The target was ribosomal-protein-serine acetyltransferase from Mycobacterium.

Target sequence: MARFPSEYLEGARLLLRPPVLDDAEALFDGIAHDPEVTRYLLWTPHPDVAETRRVITEHFNVGDDERTWLLVPRGGGDVVGLISCRSRLRHSVEIGYCLGRRWWNRGFMSEALAMLLAELAADPGVYRVWATCHVDNARSARLLQRAGFELEGRLRRHSVHPTIGPEPQDSLLYATILR

Starting minibinder sequence: GEIKVAGTPDYPYLAYKNEETNTTTVIYIFKFKHDGGIYLALVVLTYDNDGNEDDDTIKLFFFKIADDN

All structures and outcomes here were computed, and none was confirmed by experiment.

The first step, Tyr28→Arg, was predicted to preserve binding. On the binder's third strand, the tyrosine had lain against target Gly11, Ala114 and Met115 and hydrogen-bonded to Glu111 and the Ala12 backbone. Arginine instead reached the target's Glu10 backbone and Ala118. The new contacts may have offset those lost, and the starting design remained the running best.

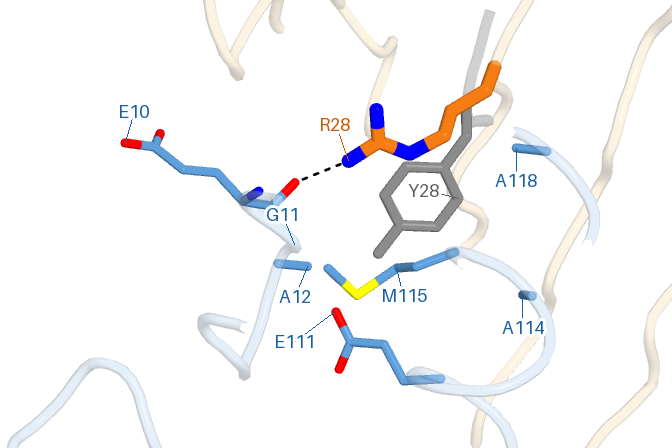
Tyr28→Arg, with the old side chain in gray, the new one in orange and target residues, including Glu10, Ala12 and Glu111, in blue. Throughout, dashed lines are the polar contacts of just the one model drawn; some don't hold up in repeat predictions, and the text doesn't count them.

The Phe32→Trp/Leu45→Ile variant looked like a worse binder than the running best in the prediction. Phe32 had touched target Ala122, Pro124 and Arg179, while Leu45 had rested on the target helix at Ser110, Glu111 and Ala114. The variant could not be placed reliably, so its contacts offered no explanation.

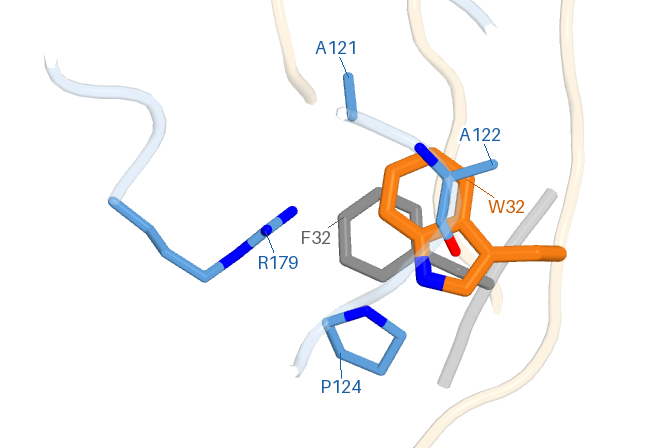
Phe32→Trp beside target Ala122, Pro124 and Arg179.

The model suggested that Tyr11→Ile/Tyr28→Leu left affinity far lower than before. Tyr11, in a binder loop, had hydrogen-bonded to target Ser6 and touched Leu9. Neither replacement could offer a tyrosine's ring or hydroxyl, but without a trustworthy pose it was unclear which loss mattered.

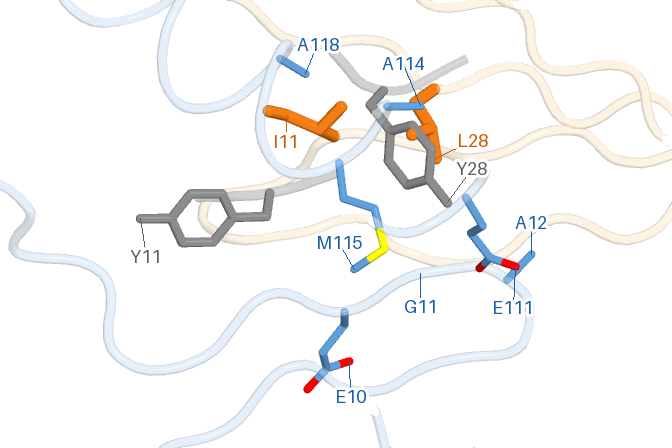
Tyr11→Ile/Tyr28→Leu with target Gly11, Ala12, Glu111 and Met115.

Against the running best, Phe62→Ile won on predicted affinity by a wide margin. Both side chains, on the fifth strand, touched target Ala121 and Leu178. The gains appeared elsewhere: binder Tyr13 bonded to the target's Gly11 backbone, Tyr28 settled against target Glu111, and Val43 reached target Leu117. The smaller, branched residue probably let the sheet sit more snugly. This mutation was carried forward.

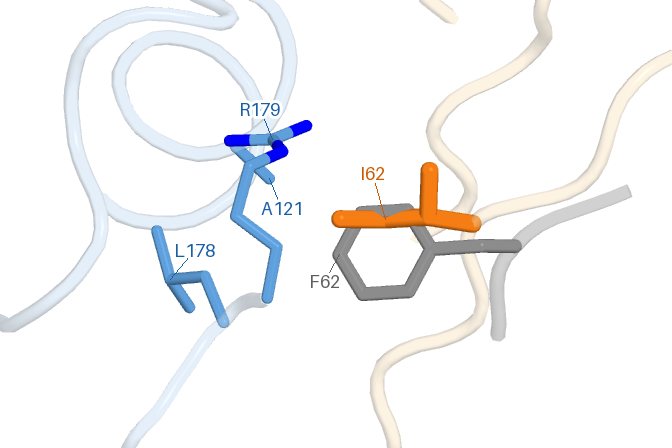
Phe62→Ile beside target Ala121, Leu178 and Arg179.

In the Gly7→Ala/Gly51→Tyr mutant, computed binding was greatly diminished. Both loop glycines had only grazed the target. Ala7 found no lasting partner, and although Tyr51 met target Arg13 and Arg106, binder Tyr13 lost its bond to target Gly11. Glycine permits backbone angles that other residues resist, so either mutation may have strained a loop.

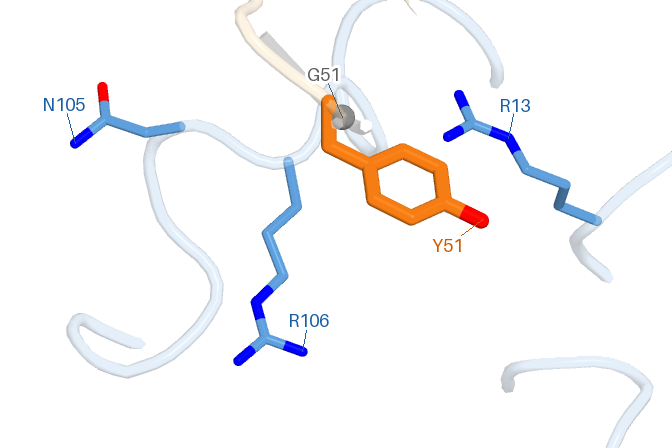
Gly51→Tyr near target Arg13, Asn105 and Arg106.

As modelled, Tyr11→Leu/Tyr47→Asp looked like a much worse binder than the running best. Tyr11 by now only brushed target Ser6 and Glu119, while Tyr47, on the fourth strand, lay against target Arg13. Aspartate would complement that arginine's charge but lacks the ring's reach and surface. No dependable pose emerged to show what had happened at either site.

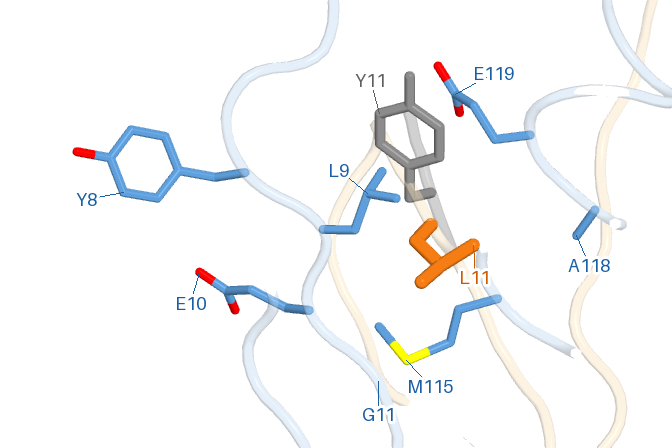
Tyr11→Leu with target Leu9, Glu10, Met115 and Glu119.

According to the model, Glu53→Arg left affinity far lower. This loop glutamate had touched target Asn105, bonded to the Gly107 backbone and formed a salt bridge with Arg139, while its own backbone bonded to target Arg146. Arginine gave these up, lay against target Arg106 and Gly107, and brought its charge close to target Arg13. Such an arginine-rich patch probably disfavored another positive charge.

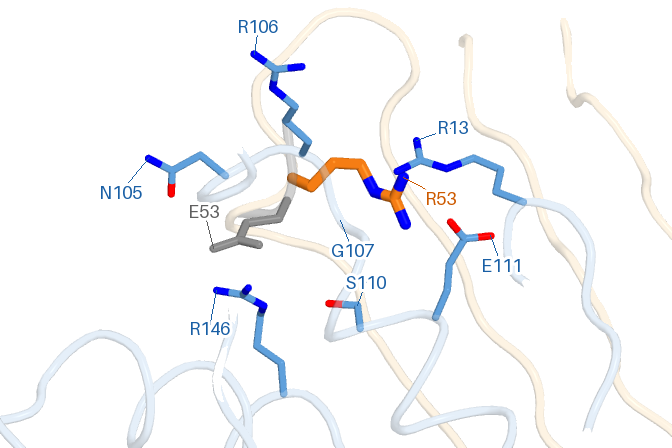
Glu53→Arg among target Arg13, Asn105, Arg106, Gly107 and Arg146.

The Phe32→Tyr/Asp56→Glu variant lost heavily to the running best on predicted affinity. Tyr32 kept the ring's packing and added a hydrogen bond to target Arg179. Glu56, in a loop, kept the aspartate's bond to target Ser110 and added a salt bridge with Arg146. However, packing against that serine disappeared, as did the bond from binder Glu53 to target Gly107 and the contact of Ile62 with target Ala121. The longer side chains may have gained polar partners at the expense of overall fit.

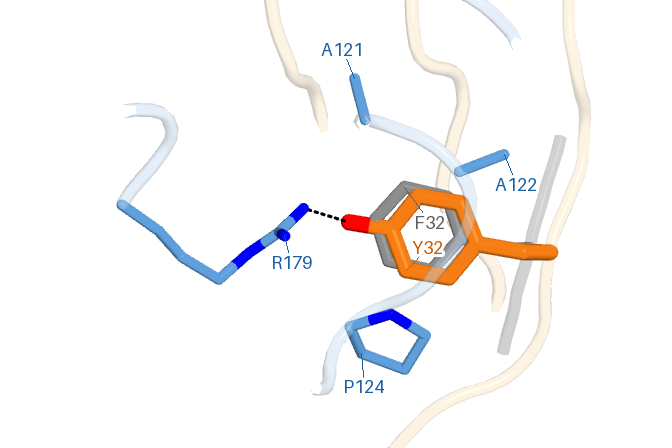
Phe32→Tyr beside target Ala122, Pro124 and Arg179.

With Gly7→Arg/Phe32→Val, predicted binding fell sharply. Arg7 made no persistent contact, and Val32 still touched target Ala122 and Pro124. Elsewhere, binder Tyr13 lost its bond to target Gly11, and binder Ala41 and Val43 parted from target Ala121 and Leu117, respectively. This suggested a shift of the sheet, which either mutation could have caused.

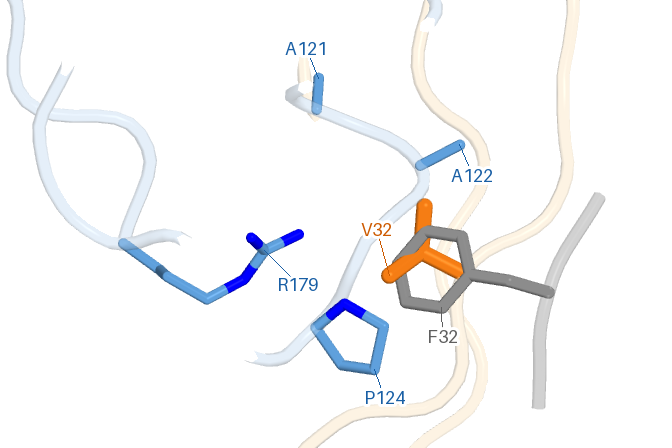
Phe32→Val with target Ala121, Ala122 and Pro124.

The Tyr13→Phe/Phe32→Val variant looked far weaker than the running best in the model. On the second strand, Phe13 still covered target Gly11 and Ala12 but, lacking the hydroxyl, made no bond to the Gly11 backbone. Binder Ala41 and Val43 again lost their contacts with target Ala121 and Leu117. The recurrence cast suspicion on Val32, although it was never tested alone.

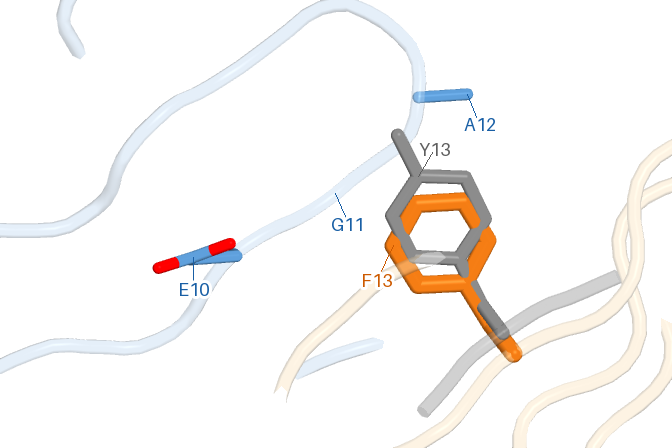
Tyr13→Phe against target Glu10, Gly11 and Ala12.

The model put affinity far lower after Tyr13→Gln. Glutamine bonded to the target backbone at Glu10 and Ala12 instead of Gly11, and no longer packed against Ala12. Binder Tyr28 also lost its bond to target Ala12 and its packing against Glu111. Hydrogen bonds from a flexible side chain apparently could not replace a tyrosine lying across this target loop.

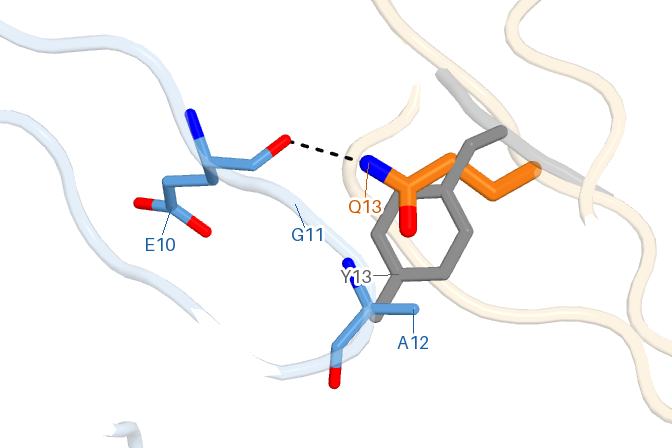
Tyr13→Gln beside target Glu10, Gly11 and Ala12.

Against the running best, Asp54→Gln lost on predicted affinity. The loop aspartate had only skimmed target Arg142 and Arg146, and glutamine skimmed Arg146 alone. The contacts explained little, although removing a negative charge near these arginines may have weakened a longer-range attraction.

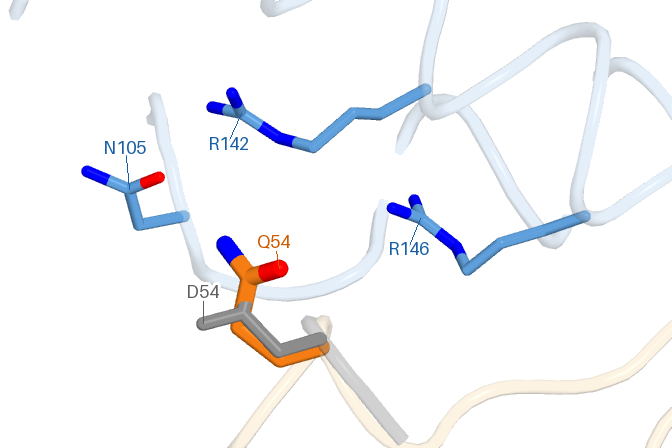
Asp54→Gln near target Asn105, Arg142 and Arg146.

In the Tyr13→Met mutant, modelled binding was much diminished. Methionine kept the packing against target Gly11 and Ala12 but not the hydrogen bond. As with glutamine, binder Tyr28 and Val43 lost their packing against target Glu111 and Leu117. Since neither a polar nor a hydrophobic substitute sufficed, the site seemed to need tyrosine's combination of ring and hydroxyl.

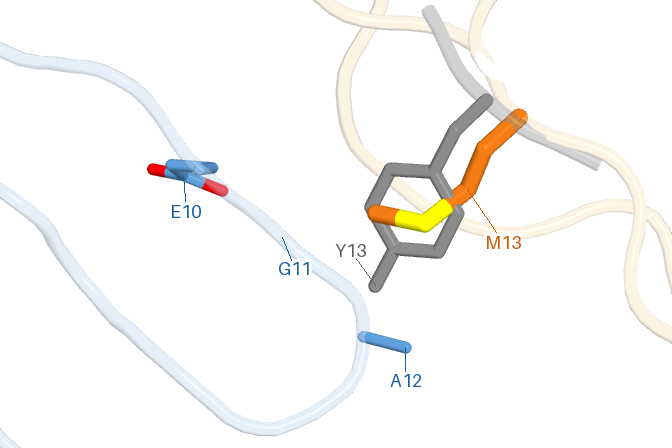
Tyr13→Met with target Glu10, Gly11 and Ala12.

The His34→Phe variant looked like a worse binder in the prediction. Either ring, on the third strand, touched target Pro124, but binder Glu53 lost its salt bridge with target Arg139 and Ile62 left target Ala121. The local contacts did not account for these distant changes.

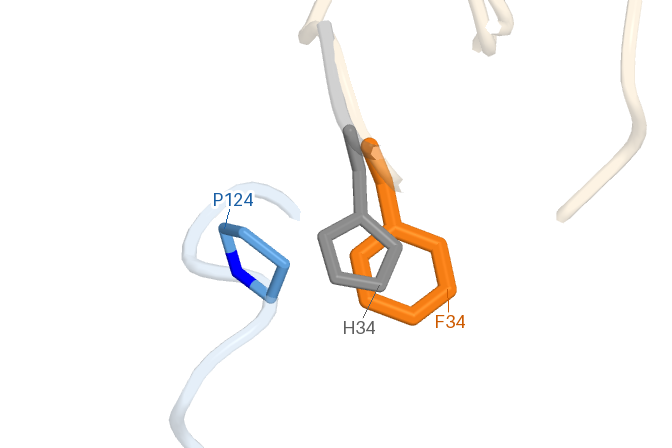
His34→Phe beside target Pro124.

The model suggested that Tyr11→Arg/Phe30→Arg left affinity far higher than before. Tyr11 had made only glancing contact, and Phe30, on the third strand, had lain over target Ala118, Glu119 and Ala122. Both arginines formed salt bridges with target Glu119, and Arg30 still packed against the two alanines. Pairing the acid while keeping that packing probably explained the gain, though the share of each mutation was unknown. Both joined Ile62 in the running best.

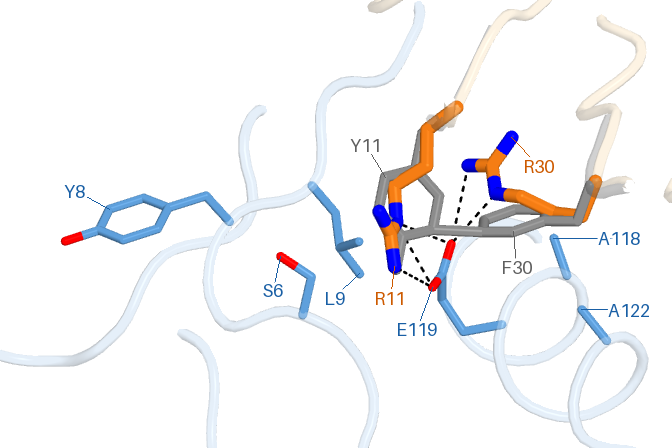
Tyr11→Arg/Phe30→Arg with target Ala118, Glu119 and Ala122.

Against this running best, Val5→Ile/Ala41→Val tied on predicted affinity. Position 5, on the first strand, had no stable contact before or after. Val41, on the fourth, kept target Ala121 and added Ala122, but binder Val43 lost target Leu117 and Leu60 moved from target Ala121 to Leu178. The packing seemed merely redistributed, and neither mutation was kept.

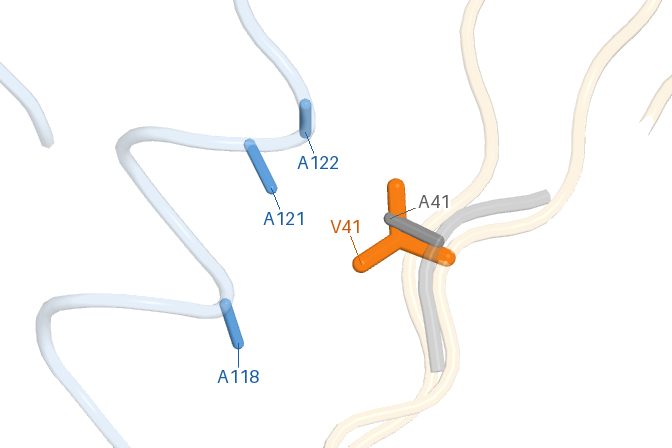
Ala41→Val facing target Ala118, Ala121 and Ala122.

With Thr8→Lys, computed binding was preserved. The loop threonine had grazed target Glu10, and lysine lay against it without forming a salt bridge. That extra contact apparently added little, and the running best stood.

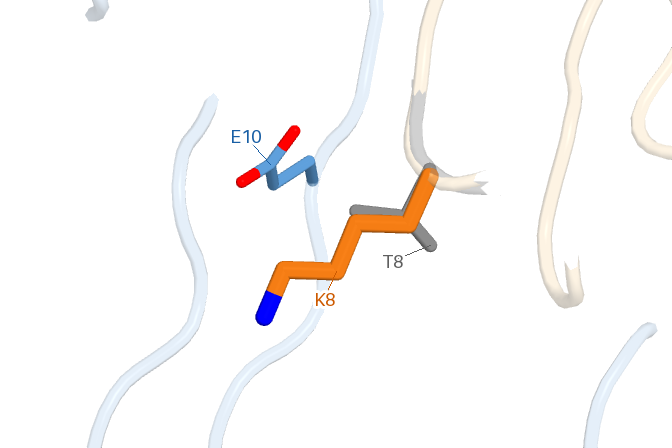
Thr8→Lys beside target Glu10.

The best design overall carried Tyr11→Arg/Phe30→Arg/Phe62→Ile. Its interface was modelled with confidence, and it was predicted to bind far better than the start.

Final sequence: GEIKVAGTPDRPYLAYKNEETNTTTVIYIRKFKHDGGIYLALVVLTYDNDGNEDDDTIKLFIFKIADDN

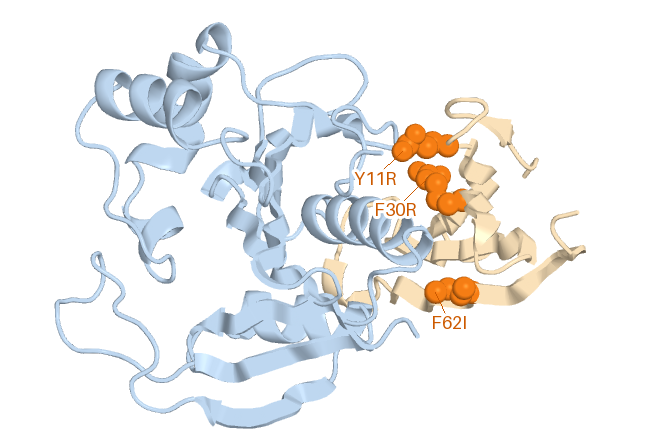
The final complex, with the target in pale blue, the binder in pale orange and binder Arg11, Arg30 and Ile62 as orange spheres.

Taken together, the predictions favored a sheet fitted closely to the target helix from Ser110 to Ala122, using compact hydrophobic side chains at binder positions 41, 43, 45, 58, 60 and 62. The clearest case was position 62, where isoleucine did far better than phenylalanine. They also favored Tyr13 across the target's Gly11 and Ala12, arginines at 11 and 30, tested as a pair, facing target Glu119, and acids at 53 and 54 near the target's arginines. Binder position 28 accepted either tyrosine or arginine.

The predictions argued against replacing binder Tyr13, reversing the charge at 53, neutralizing 54 or putting phenylalanine at 34. On the weaker evidence of paired mutations, they also argued for keeping binder Phe32, Leu45, Tyr47, Asp56 and the glycines at 7 and 51, and for avoiding aliphatic residues at 11 and 28. An added local contact was no guarantee of better predicted binding, particularly when contacts elsewhere on the sheet were lost.